User: The target is a response regulator transcription factor from Pseudomonadota, possibly just one domain of it.

Target (unprefixed residues): MQGDTGPAETGAHEEAPSLLSPREKEVLALITKGFTTVEVARMLDLSHFTVRTFVRRIYSKLEVTSKAEAIYEARTLGLLNS

Starting antibody Fv (heavy chain H:, light chain L:, each numbered sequentially): VH: EVQLQQSGPELVQPGASVKISCKTSGYDFDDYRVHWVKQSHGKSLEWIGGIDVLNDEISYKQSFKDKATLTVDKSSSTAYMELNSLTSEDSAVYYCATNKFKYWGQGTLVTVSA VL: DILLTQSPAILSVSPGERVSFSCRASQSVSIFLHWFQQRINGSPRLLIEYASNLASGIPSRFSGSGSGTDFTLTINSVESEDIADYYCQQSFNIPTTFGSGTKLEIK

Computed backbone of the complex, before any changes:
């Protein structure tokens, strides 16, 4: 009954902000391309330690424990550029 | 929109200290390193140091490690640089910058009177 | 520390001319070389990142090329608002360093 809102377009009404921040998406994208955390640090102008902290936050937000899981979950959620 | 607003110009005596602020807005303060850069009158740009806001991790150019102290206040999204034991050689414009130097503050002129 | 040597120190050209700025690194910086414009009394403005990538909002008359130790910034048709100092910067190693600069003058 209350679900019939058919005409509303969803593109301009994205619900909550993305699960990952813009920086977190940037880190994830580089990691999924196979860059090491040291390489990511150089590319994004961060310390190696800070990149590792970002990776931990990303995994926590995606509720995963490995890179393979993170890639799969991110693709499922539309967080990676295909 | 991303903005970096620096504190106003300083006229100080030799031996004094000055603390420059860089208030940020329009982005997540944790996301990017904040850099500080010195530009003496008519000279090129010289990197002083940077702070990874997420971890409070600081790196300094060696020549500035005893001159500058970098801090942040996450509650106000503000980065600070304190310069100590000022001499006439410290007279310069000082910039903050973030996101790989994509965004810059307007600069803070520090003049150390003889 | 990686030294960035820019040449020439001053370029003086007429409006509409093509101009090129040179930056040479004392050791390879791969593609981690970036270009900035600084107008009088202004803050530096990012033009090119990673040797050849045009930054957001920068006119297409600006382009960059090079890798390793030799880099070039090009303005394919100089306009009067391009009067400024131009700096290269490397982000390959800490400390990050800036070049000595090239002043562009318009006749």
């Amino acid at each position: 009954m209350q679900g019939d809102t058919g005409p509303a377009e969803t593109g301009a009404h994205e619900e909550a902000p993305s699960l990952l921040s813009p920086r977190e998406k940037e880190v994830l994208a580089l990691i999924t391309k196979g860059f090491t955390t040291v390489e990511v640090a150089r590319m994004l102008d961060l310390s190696h330690f800070t990149v590792r902290t970002f990776v931990r936050r990303i995994y926590s937000k995606l509720e995963v424990t490995s890179k393979a899981e993170a890639i799969y979950e991110a693709r499922t959620l539309g967080l990676l550029n295909s | 929109e991303v903005q970096l607003q620096q504190s106003g110009p300083e006229l100080v005596q030799p031996g004094a200290s000055v603390k420059i602020s860089c208030k940020t807005s329009g982005y997540d303060f944790d996301d990017y390193r904040v850099h500080w850069v010195k530009q003496s009158h008519g000279k090129s740009l010289e990197w002083i140091g940077g702070i990874d806001v997420l971890n409070d991790e600081i790196s300094y150019k060696q020549s500035f490690k005893d001159k500058a102290t970098l801090t942040v206040d996450k509650s106000s999204s503000t980065a600070y640089m304190e310069l100590n034991s000022l001499t006439s050689e410290d007279s310069a414009v000082y910039y903050c910058a973030t996101n790989k130097f994509k965004y810059w503050g307007q600069g803070t002129l520090v003049t150390v009177s003889a | 520390d990686i030294l960035l040597t820019q040449s020439p120190a001053i370029l003086s050209v007429s409006p509409g001319e093509r101009v090129s700025f040179s930056c040479r690194a004392s050791q390879s910086v791969s593609i981690f070389l970036h270009w900035f414009q600084q107008r009088i009394n202004g803050s530096p403005r990012l033009l090119i990142e990673y040797a050849s990538n045009l930054a957001s909002g920068i006119p297409s008359r600006f382009s960059g090329s090079g890798s390793g130790t030799d880099f070039t910034l090009t303005i394919n048709s100089v306009e009067s608002e391009d009067i400024a100092d131009y700096y290269c910067q490397q982000s390959f190693n800490i400390p990050t360093t800036f070049g000595s600069g090239t002043k562009l003058e318009i006749k």

Every structure and outcome here comes from computation, and none from measurement.

What does H:R33Q/H:L54I do?

Expert: It ranks far lower than the starting design, with no reliable pose. In CDR-H1, H:Arg33 forms a salt bridge with the target's Asp45 and lies against Leu46. In CDR-H2, H:Leu54 nestles among Thr50, Thr53, Phe54 and Arg57. Glutamine gives up the charge and isoleucine branches closer to the backbone, so either could be responsible.

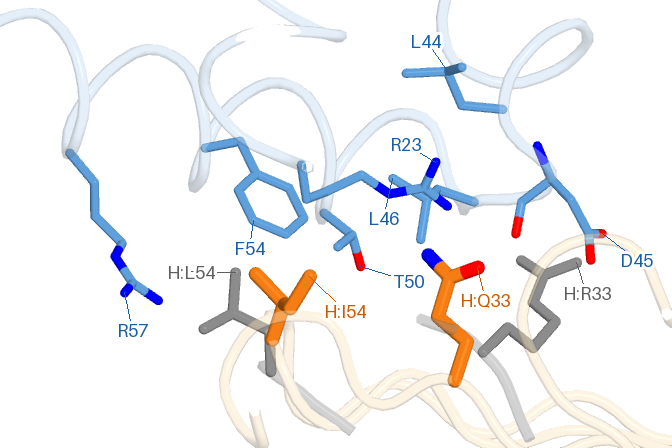
H:R33Q/H:L54I laid onto the starting pose near Asp45, Leu46 and Phe54, with old side chains gray, new ones orange and target residues blue. Dashes in these pictures mark polar contacts in a single prediction; the text goes by what most predictions agree on, which may be fewer bonds.

User: And H:R33Y alone?

Expert: This mutant comes out far behind the start, again without a dependable pose. Tyrosine cannot replace the salt bridge to Asp45, and its rigid ring may fit poorly beside Leu46.

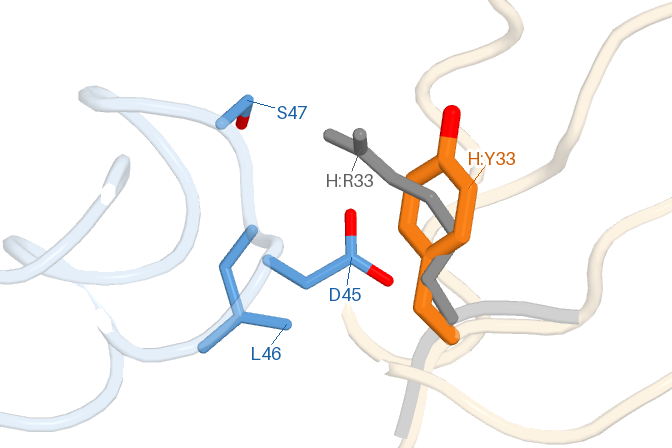
H:R33Y laid onto the starting pose beside Asp45, Leu46 and Ser47.

User: What about L:T96R?

Expert: It ranks higher and becomes the incumbent, the design to beat. L:Thr96 in CDR-L3 has no lasting contact with the target, whereas the longer, positive arginine reaches Asp45. That new salt bridge probably explains the gain.

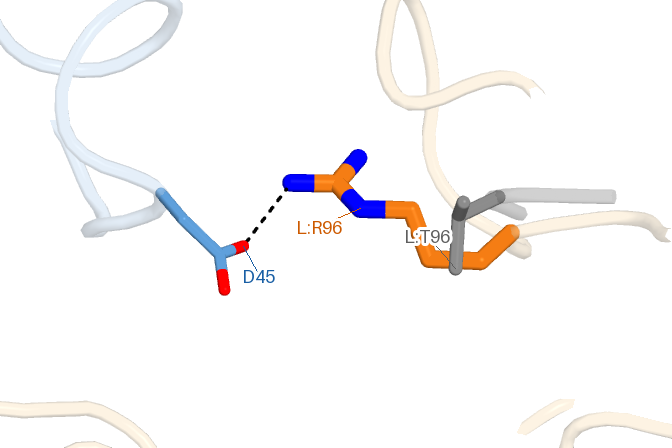
L:T96R with the target's Asp45.

User: How does H:D31W/H:D52F/H:N55T/H:E57W fare?

Expert: It falls far below the incumbent and has no trustworthy pose. H:Asp31 normally contacts Arg23, while H:Asp52, H:Asn55 and H:Glu57 share hydrogen bonds to Ser47, Thr50 and Thr53. Large rings likely crowd this polar patch and break its bonds, though no single swap can be blamed.

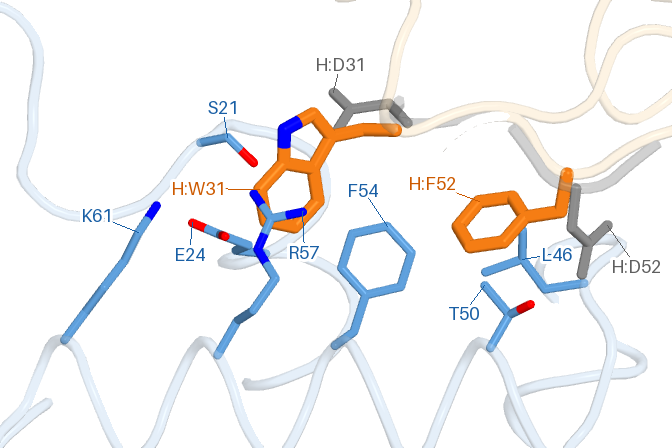
H:D31W and H:D52F laid onto the incumbent's pose near Ser21, Leu46 and Thr50.

User: What happens with H:D52E/L:R96Y?

Expert: The pair ranks lower. H:Glu52 keeps the hydrogen bonds to Ser47 and Thr50, but its packing shifts from Thr50 to Ser47. L:Tyr96 touches Asp45 and offers a hydrogen bond in place of the salt bridge. The lost charge pairing or the longer acid could account for the drop.

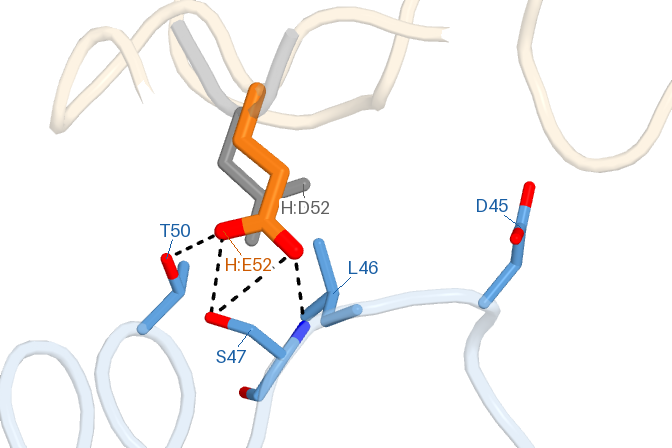
H:D52E among Asp45, Leu46, Ser47 and Thr50.

User: And H:N55D/H:E57V/H:K100R/L:S91Q?

Expert: This mutant comes out ahead, and all four swaps carry forward. L:Ser91 only grazes Arg42, but glutamine reaches the backbone of Arg42 and Met43 with hydrogen bonds and rests against Asp45. H:Asp55 preserves the bonds to Thr50 and Thr53. H:Val57 gives up the bond to Ser47 but stays against Phe49. In CDR-H3, H:Arg100 keeps lysine's packing on Leu44 and Asp45, although it nears the like-charged Arg23. The glutamine is a plausible contributor, but its effect is not isolated.

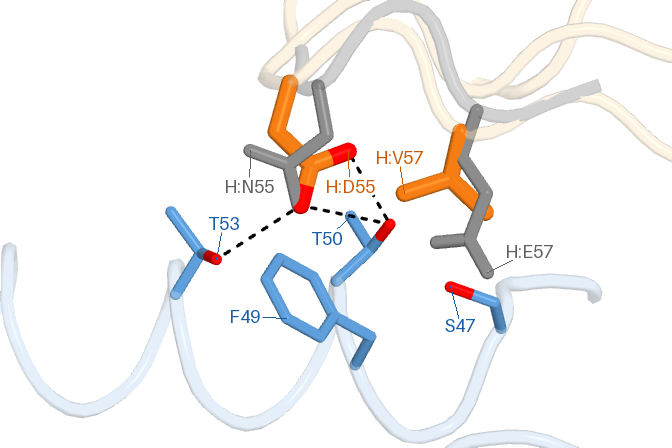
H:N55D and H:E57V beside Ser47, Phe49, Thr50 and Thr53.

User: What does H:D28I/H:R33K/L:F92Y/L:N93D change?

Expert: The ranking is about level, so the incumbent stays. H:Lys33 still lies against Asp45 and Leu46 but loses the salt bridge, perhaps tolerable with L:Arg96 present. L:Tyr92 meets Arg42 just as phenylalanine does. H:Ile28 merely brushes Ser21 and Pro22, and L:Asp93 loses a marginal touch on Arg42.

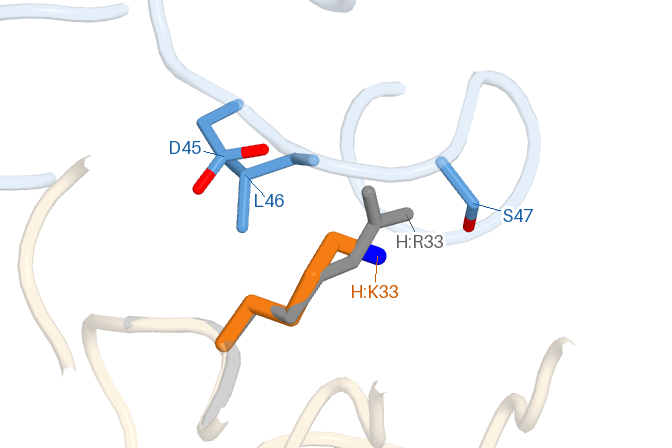
H:R33K near Asp45, Leu46 and Ser47, with the incumbent laid onto the mutant's pose.

User: How about H:D52E/H:D55S/H:V57E/L:Q91A?

Expert: It ranks far lower. H:Glu52 retains its hydrogen bonds, but the shorter H:Ser55 loses those to Thr50 and Thr53, and L:Ala91 cannot bond to the backbone of Arg42 and Met43. H:Glu57 leaves Phe49, and H:Arg33 slips off Leu46. A new salt bridge from H:Arg100 to Glu26 apparently cannot compensate.

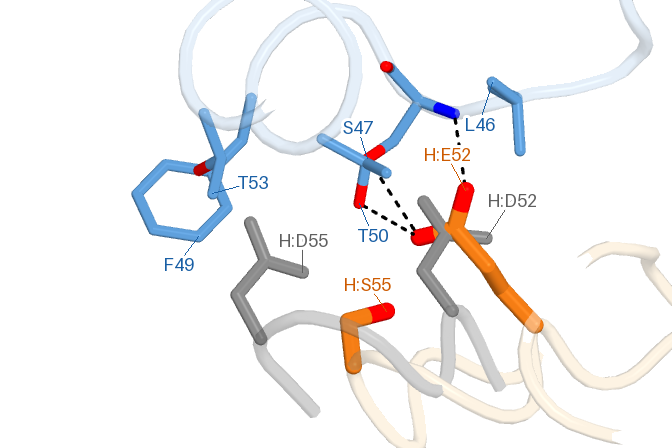
H:D52E and H:D55S near Ser47, Phe49, Thr50 and Thr53.

User: And H:D52Y/H:D55E?

Expert: The prediction puts it far behind, with no credible pose. The incumbent's short aspartates bond closely to Ser47, Thr50 and Thr53. A bulky ring and a longer acid may be unable to reproduce that geometry.

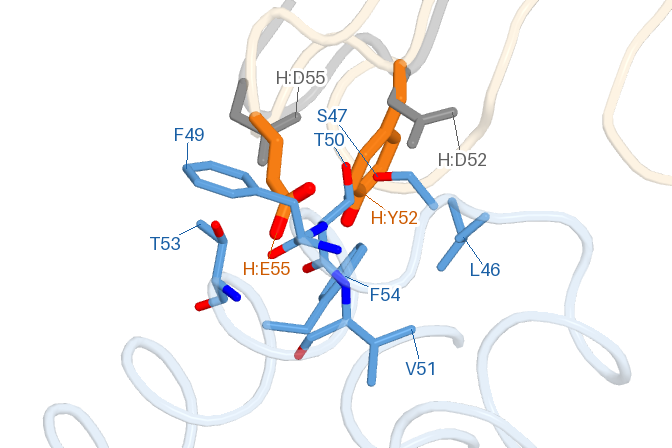
H:D52Y/H:D55E laid onto the incumbent's pose near Ser47, Thr50 and Thr53.

User: Where does H:D30E/H:V57N/L:Q91D/L:F92Q land?

Expert: It ranks far below the incumbent. H:Glu30 turns a glancing contact with Arg57 into a salt bridge, and hydrogen bonds appear from H:Asp55 to Ser47 and from H:Arg100 to the Met43 backbone. However, H:Asn57 leaves Phe49, L:Gln92 hardly reaches Arg42, and L:Asp91 loses its contacts, possibly repelled by Asp45. Packing by H:Arg33 and H:Asp52 also erodes, so the losses seem to dominate.

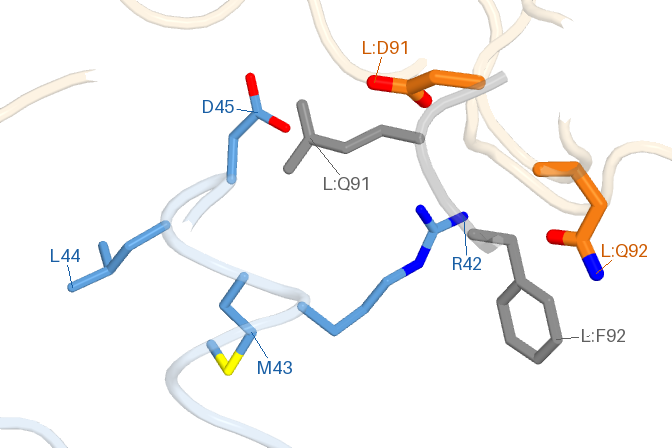
L:Q91D and L:F92Q beside Arg42, Met43, Leu44 and Asp45.

User: What about H:D52S/H:V57I?

Expert: It comes out far behind, and no pose is convincing. Isoleucine is a modest enlargement of the valine against Phe49. Serine, shorter and uncharged, is the likelier cause, since it may not span Ser47 and Thr50 as H:Asp52 does. The pair leaves that unproven.

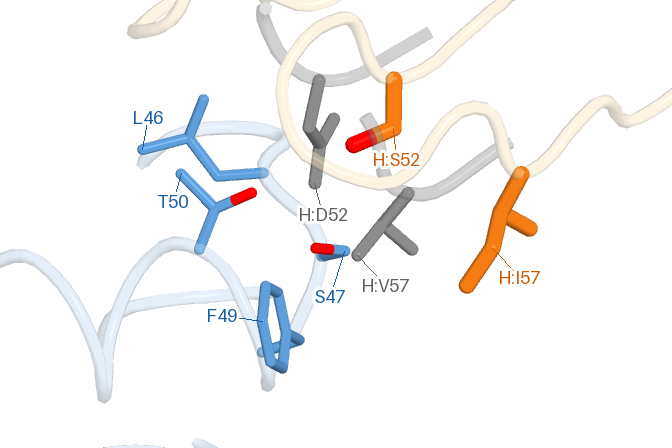
H:D52S/H:V57I laid onto the incumbent's pose near Ser47, Phe49 and Thr50.

User: And L:F92W by itself?

Expert: It roughly ties with the incumbent and is not kept. Like phenylalanine, tryptophan lies against Arg42 and hydrogen-bonds to it through its own backbone, so the larger ring adds no evident contact. Elsewhere, H:Arg100 stops packing against Leu44.

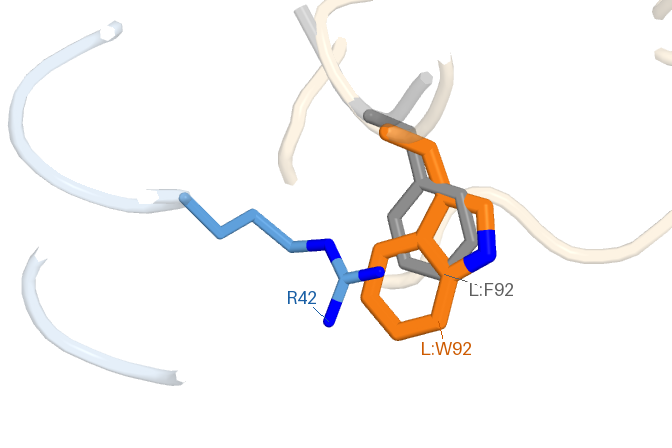
L:F92W with the target's Arg42.

User: What does H:Y27V/L:F92W give?

Expert: This pair ranks higher and takes over as incumbent. L:Trp92 keeps the same Arg42 contacts, and neither tyrosine nor valine at CDR-H1 position 27 steadily touches the target. Since L:F92W alone ties, H:Y27V appears to matter, alone or with the tryptophan, perhaps by letting the loops settle differently. H:Asn99 gains hydrogen bonds to the backbone of Leu44 and Asp45, and the H:Arg100 backbone bonds to Asp45. Meanwhile, packing is lost between H:Tyr32 and Arg23, H:Asp52 and Leu46, and H:Arg100 and Leu44.

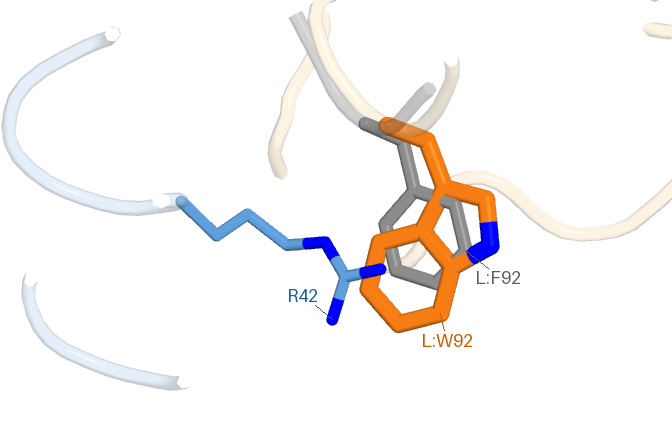
L:F92W, from the H:Y27V/L:F92W mutant, beside Arg42.

User: How does L:W92Q compare?

Expert: It ranks lower. Glutamine only skims Arg42, losing both the packing and the backbone hydrogen bond. Phenylalanine, tyrosine and tryptophan all keep these, suggesting that a flat ring against the arginine also holds the loop in place.

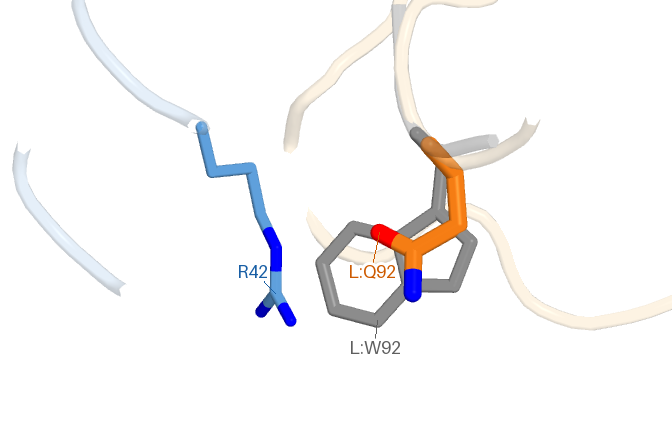
L:W92Q with the target's Arg42.

User: And L:Y50M?

Expert: The ranking is essentially unchanged, and tyrosine stays. In CDR-L2, L:Tyr50 hydrogen-bonds to the Met43 backbone, while methionine packs against that residue instead. The nonpolar contact seems an even trade.

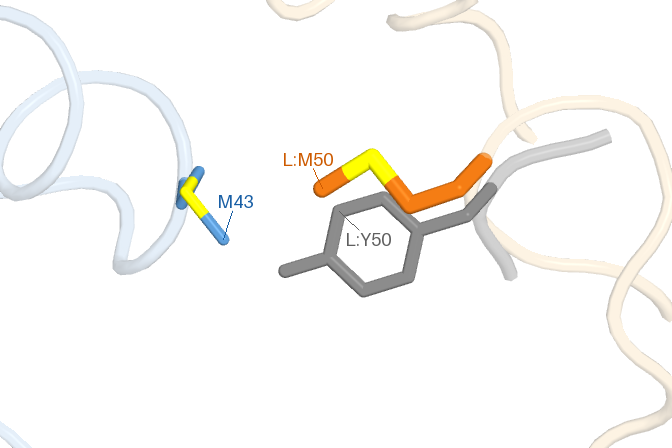
L:Y50M beside the target's Met43.

User: What about H:D31E/H:D52N/H:D55S/H:R100W?

Expert: It trails far behind in the prediction, without a reliable pose. The swaps alter the hydrogen-bonding partners of Ser21 and Arg23 (H:Asp31), Ser47 and Thr50 (H:Asp52), and Thr50 and Thr53 (H:Asp55). They also put a bulky ring where the H:Arg100 backbone meets Asp45. Their individual costs cannot be separated.

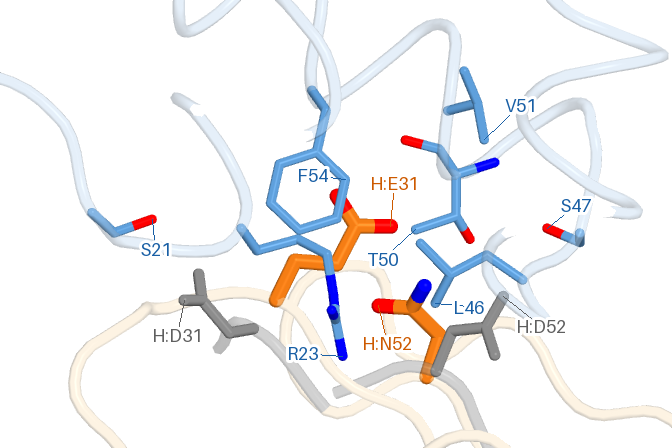
H:D31E and H:D52N laid onto the incumbent's pose near Ser21, Arg23, Ser47 and Thr50.

User: Which design is best overall, and what does this target want?

Expert: The best carries H:Y27V/H:N55D/H:E57V/H:K100R/L:S91Q/L:F92W/L:T96R. It ranks far higher than the start and has a confidently predicted interface.

Its sequence: VH: EVQLQQSGPELVQPGASVKISCKTSGVDFDDYRVHWVKQSHGKSLEWIGGIDVLDDVISYKQSFKDKATLTVDKSSSTAYMELNSLTSEDSAVYYCATNRFKYWGQGTLVTVSA VL: DILLTQSPAILSVSPGERVSFSCRASQSVSIFLHWFQQRINGSPRLLIEYASNLASGIPSRFSGSGSGTDFTLTINSVESEDIADYYCQQQWNIPRTFGSGTKLEIK

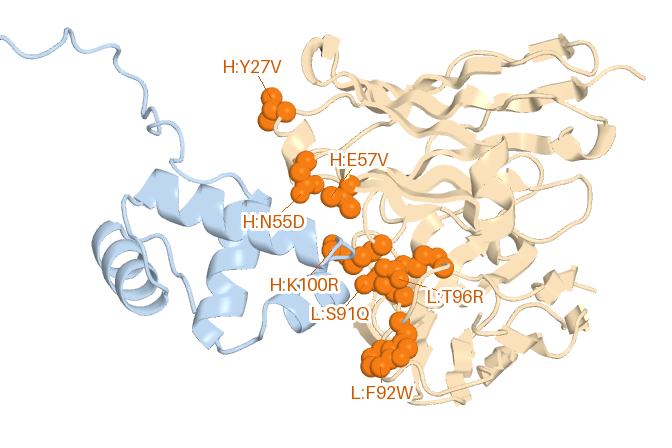
The whole final complex, with the target pale blue, the binder pale orange and side chains that differ from the start as orange spheres.

The predictions favor surrounding the target's loop residue Asp45 with positive charges and hydrogen-bond donors: H:Arg33, H:His35 and L:Arg96. H:Asn99 and L:Gln91 supply amides for the nearby backbone.

Around Ser47, Thr50 and Thr53, they favor short polar side chains, namely H:Asp52 and H:Asp55. Every mutant replacing H:Asp52 ranks lower, though each carries other swaps too. Alongside, H:Leu54 and H:Val57 give nonpolar cover to Phe54 and Phe49, while H:Asp30 and H:Asp31 meet Arg57 and Arg23.

Arg42 is best served by an aromatic ring at L:92, with L:Phe32 also against it. L:50 accepts tyrosine or methionine, and valine at H:27 may help indirectly.

The predictions argue against tyrosine at H:33 and glutamine at L:92. Less certainly, they discourage bulky rings in the polar part of CDR-H2, serine at H:55, and alanine or aspartate at L:91.